Biochemist: Which surface does this antibody Fv cover on its target, an RCK N-terminal domain-containing protein from Alicyclobacillus?

The target sequence is MGHKLLMIACSDEDRWFVDRALAAGLDIRLLVCFEDVQHKMRTWYPDRLLVVPAHKASVTAAVRAEGFAAALVCELEDPIRTALVVQALRDASVPRVMVLSRHPARTQLYLRSGAHDVLCAEDREHLWAAFLNGMSVQEPAS

The starting heavy and light chains are VH: QVQLQQSGPELVRPGVSVKISCKGSGYTFTNSNSHWVKQSHAESLEWIGVISPRFGRINYNQKFKDKATMTVDISSSTAYLELARLTSEDSAIYYCARADIFLRYLDYWGQGTLVTVSS VL: DIVMTQTPKFLLVSAGDKVTITCKASQSIGSHLTWYQQKPGQSPKLLIYYATDRYTGVPDRFTGSGYGTDFTFTISTVQAEDLAVYFCQQSLLQPWTFGGGTKVEIK

Computed backbone of the complex, before any changes:
Amino acid sequence: MGHKLLMIACSDEDRWFVDRALAAGLDIRLLVCFEDVQHKMRTWYPDRLLVVPAHKASVTAAVRAEGFAAALVCELEDPIRTALVVQALRDASVPRVMVLSRHPARTQLYLRSGAHDVLCAEDREHLWAAFLNGMSVQEPAS
Amino acid sequence: QVQLQQSGPELVRPGVSVKISCKGSGYTFTNSNSHWVKQSHAESLEWIGVISPRFGRINYNQKFKDKATMTVDISSSTAYLELARLTSEDSAIYYCARADIFLRYLDYWGQGTLVTVSS
Amino acid sequence: DIVMTQTPKFLLVSAGDKVTITCKASQSIGSHLTWYQQKPGQSPKLLIYYATDRYTGVPDRFTGSGYGTDFTFTISTVQAEDLAVYFCQQSLLQPWTFGGGTKVEIK
């Protein structure tokens, strides 16, 4: 049961990443940061949401109970809240915590909070490519 | 229980090819990437490459690109390493190992296959 | 290719001694550093992943530290059963590369 990817989604735009993970055949569960986004995600992905009270201890307990091989955190607007999510996932013993970020200046904060990787790029296509490269084989440069 | 079982030792003459098998059990084969590692002596480990059954992708260490061919058979959960045109420099222990597709470490290794290329 | 330089190559120690092995990467690898133990006649065994995290069942005497280019592996109180060759390995970029190994022998 520990071979699932937990995705932290905080905006409607994060659906782009969820759809690509599903198209790649990944077994995913969603933790959604805001109630309005959660209602939409439930409609789009009715059996994938991990619904918990929005505080660190409840997140840690639920994540630990279900068990995940890795987590992919879509960066929130507030870097402190993103860092707290990272801490909760590490407290839940998730073996690999990755953060998708568009803000290079925040990298050290997330790493110090326990992230194993901070994948930083300006656009979603490069962020997704960086994530896939961490899971799949990259051909060597010629 | 995760286990990687490799085929037995090979004693061969120079110039022939050998094909080593690595059967995985106790896990879903497509949830892992198969890696191959050469050990020429006790203090020398060399990464040969990786093959991903789920993504259908292969990456070879350039040092081995003309020597090694990796394949998988998903239906039998078996990875293969073929070594071509063997010389004495190919005499080594060859390991298969796995990494979960989400993780970047080799958590299970096969028992190794000794390849000896006689003069 | 990222070159992993592992020192020392050999240690002869007594049971109860502290063992320290260092591994230096030719460029930053962040936390993508793994430590393996290979006992005589056996396959390598995973001890530490992501520089600092102990794999399941690995005793507390084995610890890892470091980030970027400089990494340290420590056996706090070495035991007779720890006789092995120890390898570091980077997994940031393919080809994945190993250190040259450290042979630890117990008097």

Structural biologist: It covers the target's N-terminal His3, the strand residues Arg96 and Asp117, and the C-terminal stretch around Met135 and Val137. Residues called heavy or light are the antibody's, numbered sequentially along each chain. All structures and binding effects here are inferred by computation, not observed.

Biochemist: What does heavy R57A+I101V do?

Structural biologist: Predicted binding is far weaker, so the starting design remains the parent. In CDR-H2, heavy Arg57 lies against target Val137 and hydrogen-bonds to its backbone, while heavy Ile101 in CDR-H3 rests on target His3. Shorter side chains may give up that support, but the candidate cannot be placed reliably, and neither mutation can be singled out.

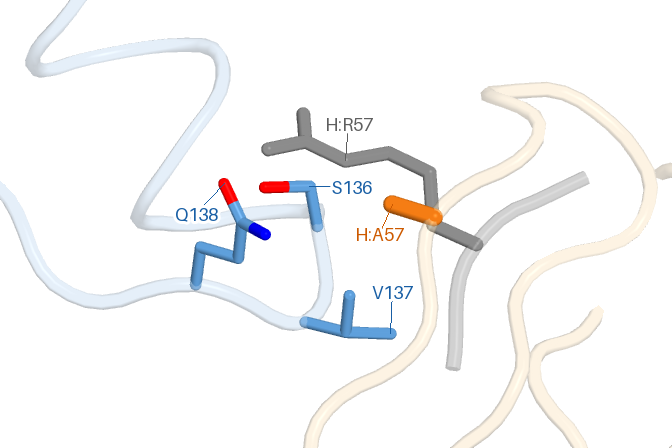
Heavy R57A beside target Ser136, Val137 and Gln138, with the old side chain gray, the new one orange and target residues blue. Each close-up shows one of several predicted models, with close polar atoms joined by dashes; the text counts only contacts that most of the models share.

Biochemist: And heavy S32G, in CDR-H1?

Structural biologist: Predicted binding is essentially unchanged, and the parent stays. Neither serine nor glycine holds a lasting contact with the target. Heavy Asn31 stops packing against target His3 and heavy Asn59 loses its bond to the target Gln138 backbone, at no evident cost.

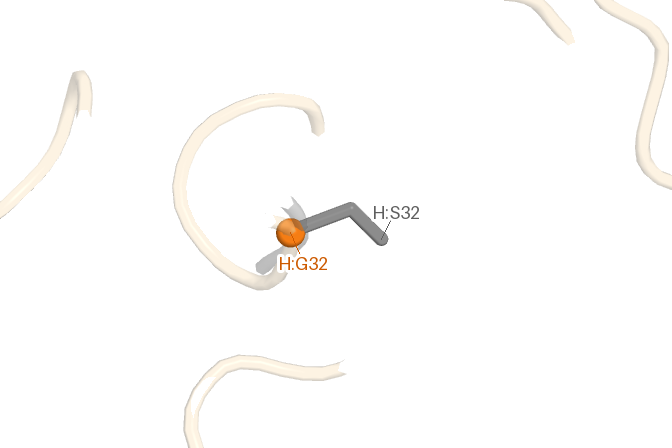
Heavy S32G, with no target residue near enough to draw.

Biochemist: What about light G30R, in CDR-L1?

Structural biologist: The modelled interface improves greatly, and this candidate becomes the parent. Glycine makes no steady contact, whereas arginine lies against target Leu111, hydrogen-bonds to the His116 backbone and forms a salt bridge with Asp117. Its long stem and positive tip appear to suit a hydrophobic patch beside an acid. The heavy chain also gains contacts with target Ala24, Ala69 and Leu132.

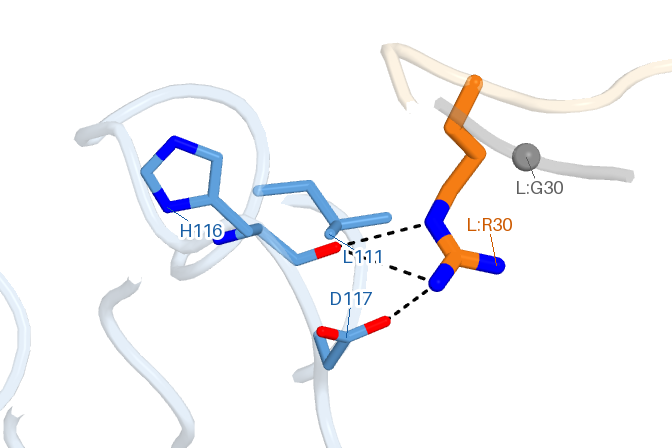
Light G30R with target Leu111, His116 and Asp117.

Biochemist: How does light R30Y compare?

Structural biologist: It is predicted to bind far more weakly, so arginine stays. No dependable pose emerges, but a neutral ring cannot replace the salt bridge to target Asp117, which plausibly contributes.

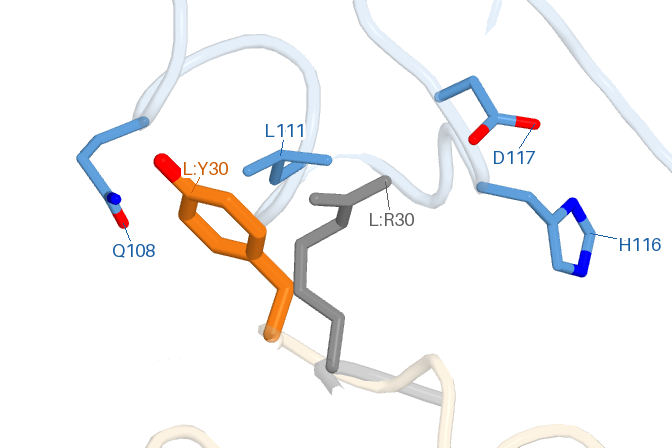
Light R30Y with target Gln108, Leu111, His116 and Asp117.

Biochemist: What comes of heavy L103F + light L93R?

Structural biologist: The modelled interface deteriorates sharply, and neither is kept. In CDR-H3, heavy Leu103 sits against target Ala69, while phenylalanine meets Pro95 and Arg96 instead. Light position 93, in CDR-L3, merely grazes the target either way. Light Arg30 loses its hold on target Leu111 and His116, suggesting a shifted fit for which either mutation could be responsible.

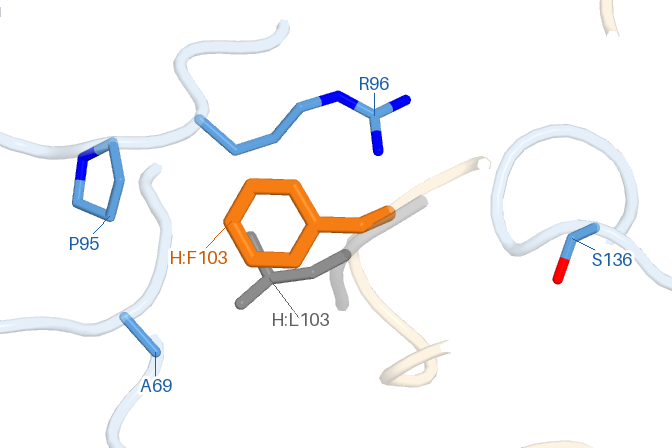
Heavy L103F with target Ala69, Pro95, Arg96 and Ser136.

Biochemist: And heavy I101Y?

Structural biologist: Predicted binding is much weaker, so the parent stands. Isoleucine nestles against target His3, and a bulky ring may not fit there. With no trustworthy pose for the candidate, that remains a guess.

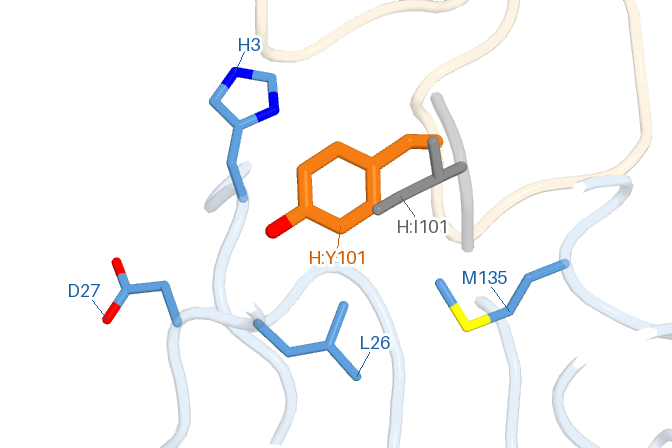
Heavy I101Y with target His3, Leu26, Asp27 and Met135.

Biochemist: Heavy R104D reverses a charge in CDR-H3. What follows?

Structural biologist: The candidate is predicted to bind more weakly and is dropped. Arginine sits near the like charge of target Arg96, yet packs against it and Gly134, and bonds to the Gly134 backbone. Aspartate trades those contacts for a salt bridge with Arg96, while contacts with target Val137 and Gln138 disappear elsewhere. Charge pairing apparently does not cover the losses.

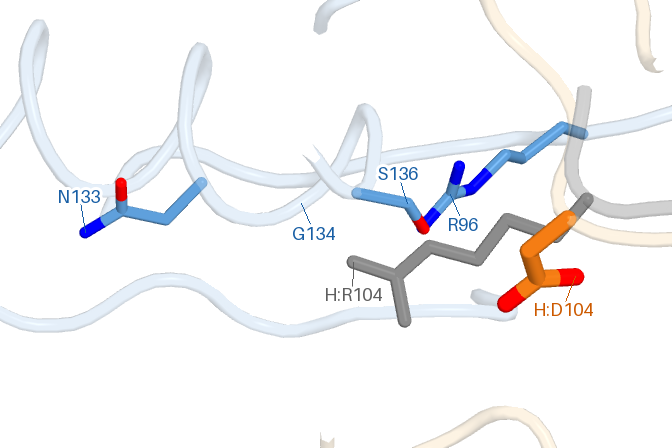
Heavy R104D with target Arg96, Asn133, Gly134 and Ser136.

Biochemist: How does heavy R54K + light L93A fare?

Structural biologist: Predicted binding is stronger, and both mutations enter the parent. In CDR-H2, heavy Arg54 bonds to the backbone of target Ala24 and Gly25, whereas lysine keeps only the Gly25 bond. Light Leu93 brushes target Gln138, and alanine makes no lasting contact. These contacts do not explain the gain, and neither mutation can take the credit alone.

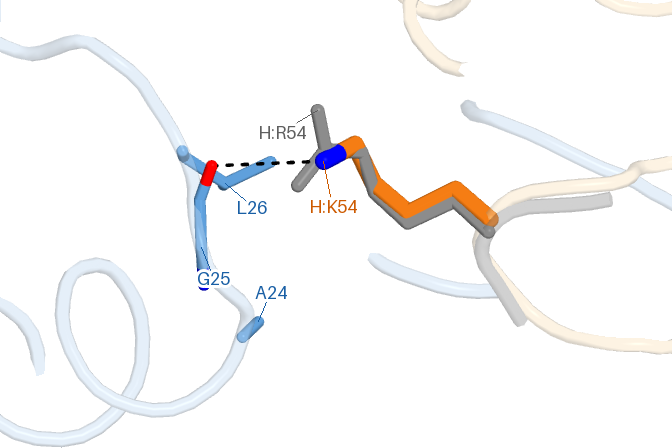
Heavy R54K with target Ala24, Gly25 and Leu26.

Biochemist: What about heavy S52N+R57P, both in CDR-H2?

Structural biologist: This candidate is predicted to bind far more weakly and is set aside. In the parent, heavy Ser52 skims target Ser136 and heavy Arg57 leans on target Val137. Proline might distort the loop, or asparagine crowd it, but the pose is too uncertain to tell.

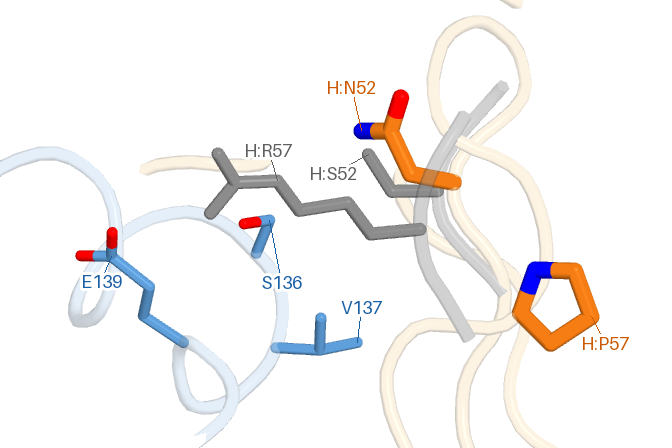
Heavy S52N+R57P laid onto the parent's pose, with target Ser136, Val137 and Glu139.

Biochemist: And light R30Y on the current parent?

Structural biologist: Again predicted binding is far weaker, and arginine is retained. The candidate has no reliable placement, consistent with arginine's contacts at target Leu111, His116 and Asp117 helping to anchor the light chain.

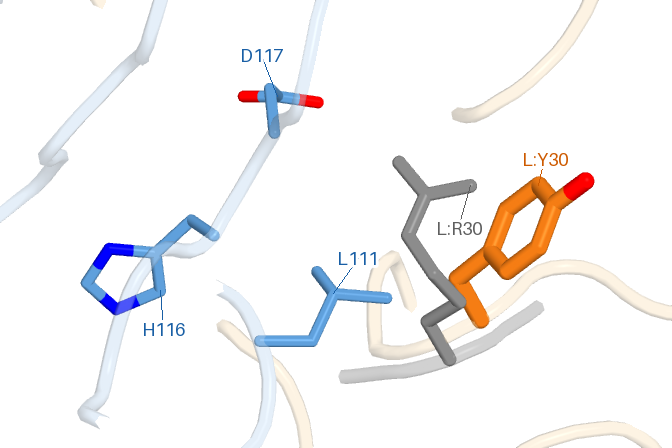
Light R30Y with target Leu111, His116 and Asp117.

Biochemist: What does heavy Y105F do in CDR-H3?

Structural biologist: The modelled interface improves, making this the new parent. Tyrosine only grazes target Pro95, while phenylalanine settles against target Met1. Removing the hydroxyl probably suits the ring to that nonpolar side chain, even though some CDR-H2 packing on target Ser136 and Val137 is lost.

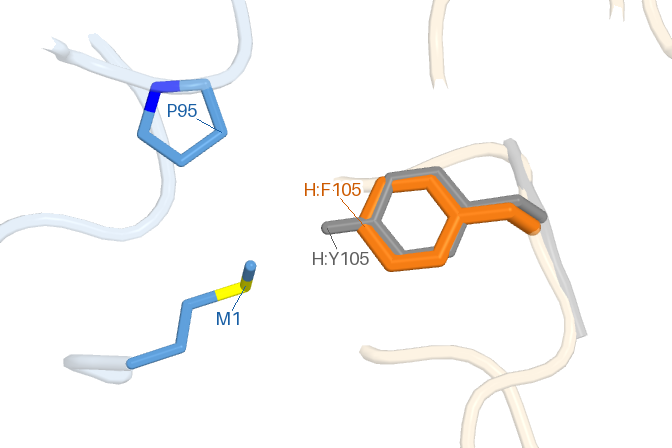
Heavy Y105F with target Met1 and Pro95.

Biochemist: How does heavy R104D behave in this background?

Structural biologist: Predicted binding is about level, so the parent keeps arginine. Aspartate again swaps packing and the target Gly134 backbone bond for a salt bridge with Arg96. This time heavy Val50, Phe55 and Leu103 gain packing, which may explain why the trade breaks even.

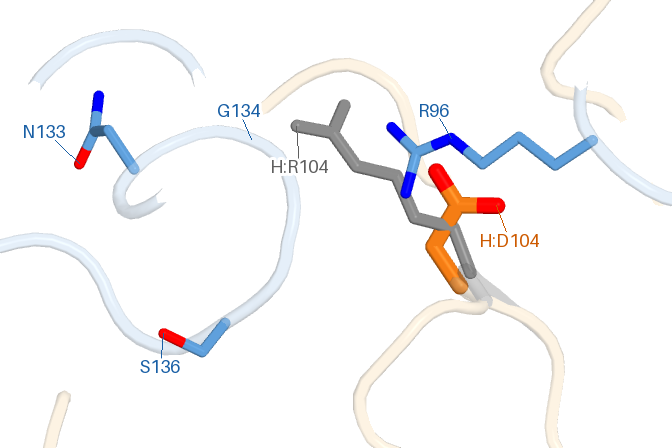
Heavy R104D beside target Arg96, Asn133, Gly134 and Ser136.

Biochemist: And heavy F105V?

Structural biologist: The modelled interface deteriorates badly, and phenylalanine stays. Valine is hydrophobic too, but it loses the contact with target Met1, presumably for lack of reach. Packing on target Leu26, Ala69 and Leu111 also goes, despite gains elsewhere.

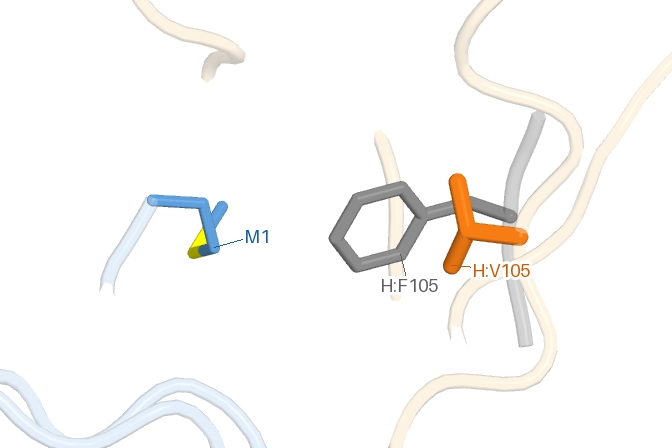
Heavy F105V with target Met1.

Biochemist: What happens with heavy F55N + light Y49T?

Structural biologist: Predicted binding is much weaker, and neither is carried forward. Heavy Phe55 in CDR-H2 covers target Leu132 and Met135, whereas asparagine just skims Glu139. Light Tyr49, a framework residue, rests on target Met1 and Pro95, and threonine holds neither. Both mutations remove a ring from a nonpolar patch, a likely cost, though their shares cannot be separated.

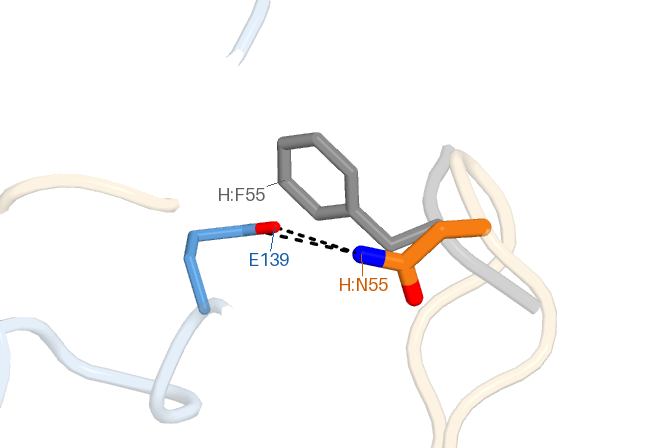
Heavy F55N with target Glu139, the parent laid onto the new pose.

Biochemist: What about heavy R104Y?

Structural biologist: It is predicted to bind more weakly, leaving the parent in place. Tyrosine preserves arginine's packing and backbone bond, removes the like charge near target Arg96 and also reaches Gln138. Heavy Lys54 loses its bond to target Gly25, but other contacts appear, so the result has no clear structural explanation.

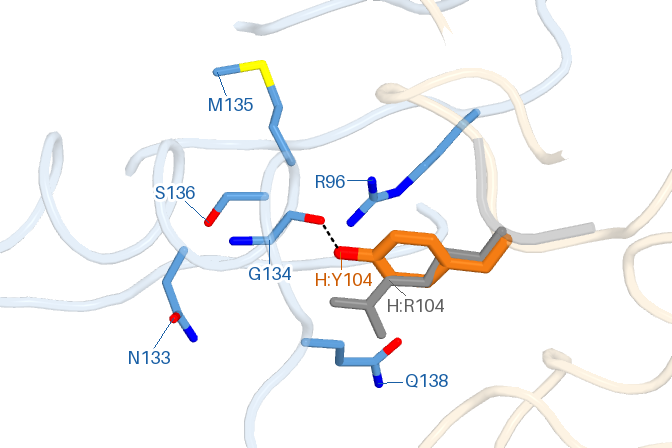
Heavy R104Y with target residues including Arg96, Gly134 and Gln138.

Biochemist: And heavy D100E, in CDR-H3?

Structural biologist: The modelled interface deteriorates, so aspartate remains. Aspartate hydrogen-bonds to target His3, while glutamate bonds to that residue's backbone instead. The charge is the same, so the extra length may put the carboxylate in a less favorable place.

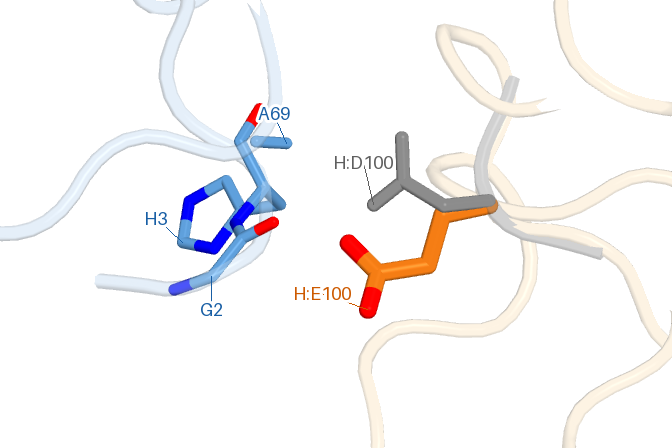
Heavy D100E with target Gly2, His3 and Ala69.

Biochemist: Which design is best overall?

Structural biologist: The one carrying heavy R54K+Y105F and light G30R+L93A. It is predicted to bind far more tightly than the start, and its interface is modelled with confidence.

Its sequences are VH: QVQLQQSGPELVRPGVSVKISCKGSGYTFTNSNSHWVKQSHAESLEWIGVISPKFGRINYNQKFKDKATMTVDISSSTAYLELARLTSEDSAIYYCARADIFLRFLDYWGQGTLVTVSS VL: DIVMTQTPKFLLVSAGDKVTITCKASQSIRSHLTWYQQKPGQSPKLLIYYATDRYTGVPDRFTGSGYGTDFTFTISTVQAEDLAVYFCQQSLAQPWTFGGGTKVEIK

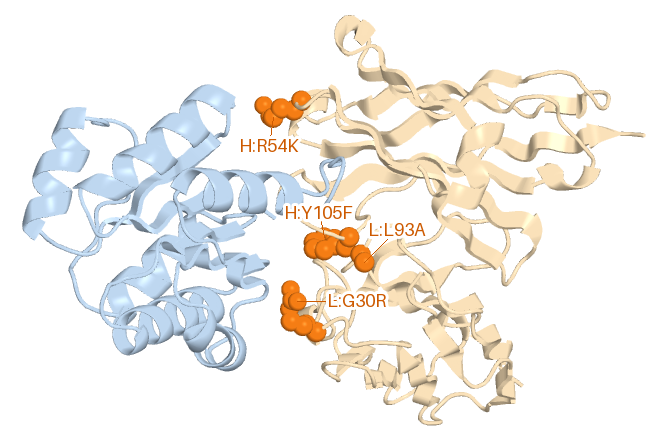
The final complex, with the target pale blue, the antibody pale orange and side chains that differ from the start as orange spheres.

Biochemist: So what does this target want from a binder?

Structural biologist: The predictions favor a long, positive arginine at light 30, spanning target Leu111, His116 and Asp117, and a nonpolar ring at heavy 105 against target Met1. Heavy Phe102, never varied, appears central, lying among target His3, Leu5, Leu26, Ala69, Ala70 and Met135. Beside it, the short acid of heavy Asp100 and the branched side chain of heavy Ile101 are preferred at target His3. At heavy 104, neither aspartate nor tyrosine beats arginine, despite the nearby positive charge.

On evidence from paired mutations only, the predictions also favor heavy Lys54 with light Ala93, and keeping heavy Phe55, Arg57 and Leu103 and light Tyr49. They argue against tyrosine at light 30 or heavy 101, a longer acid at heavy 100, and small side chains in place of the rings that cover the target's nonpolar patches.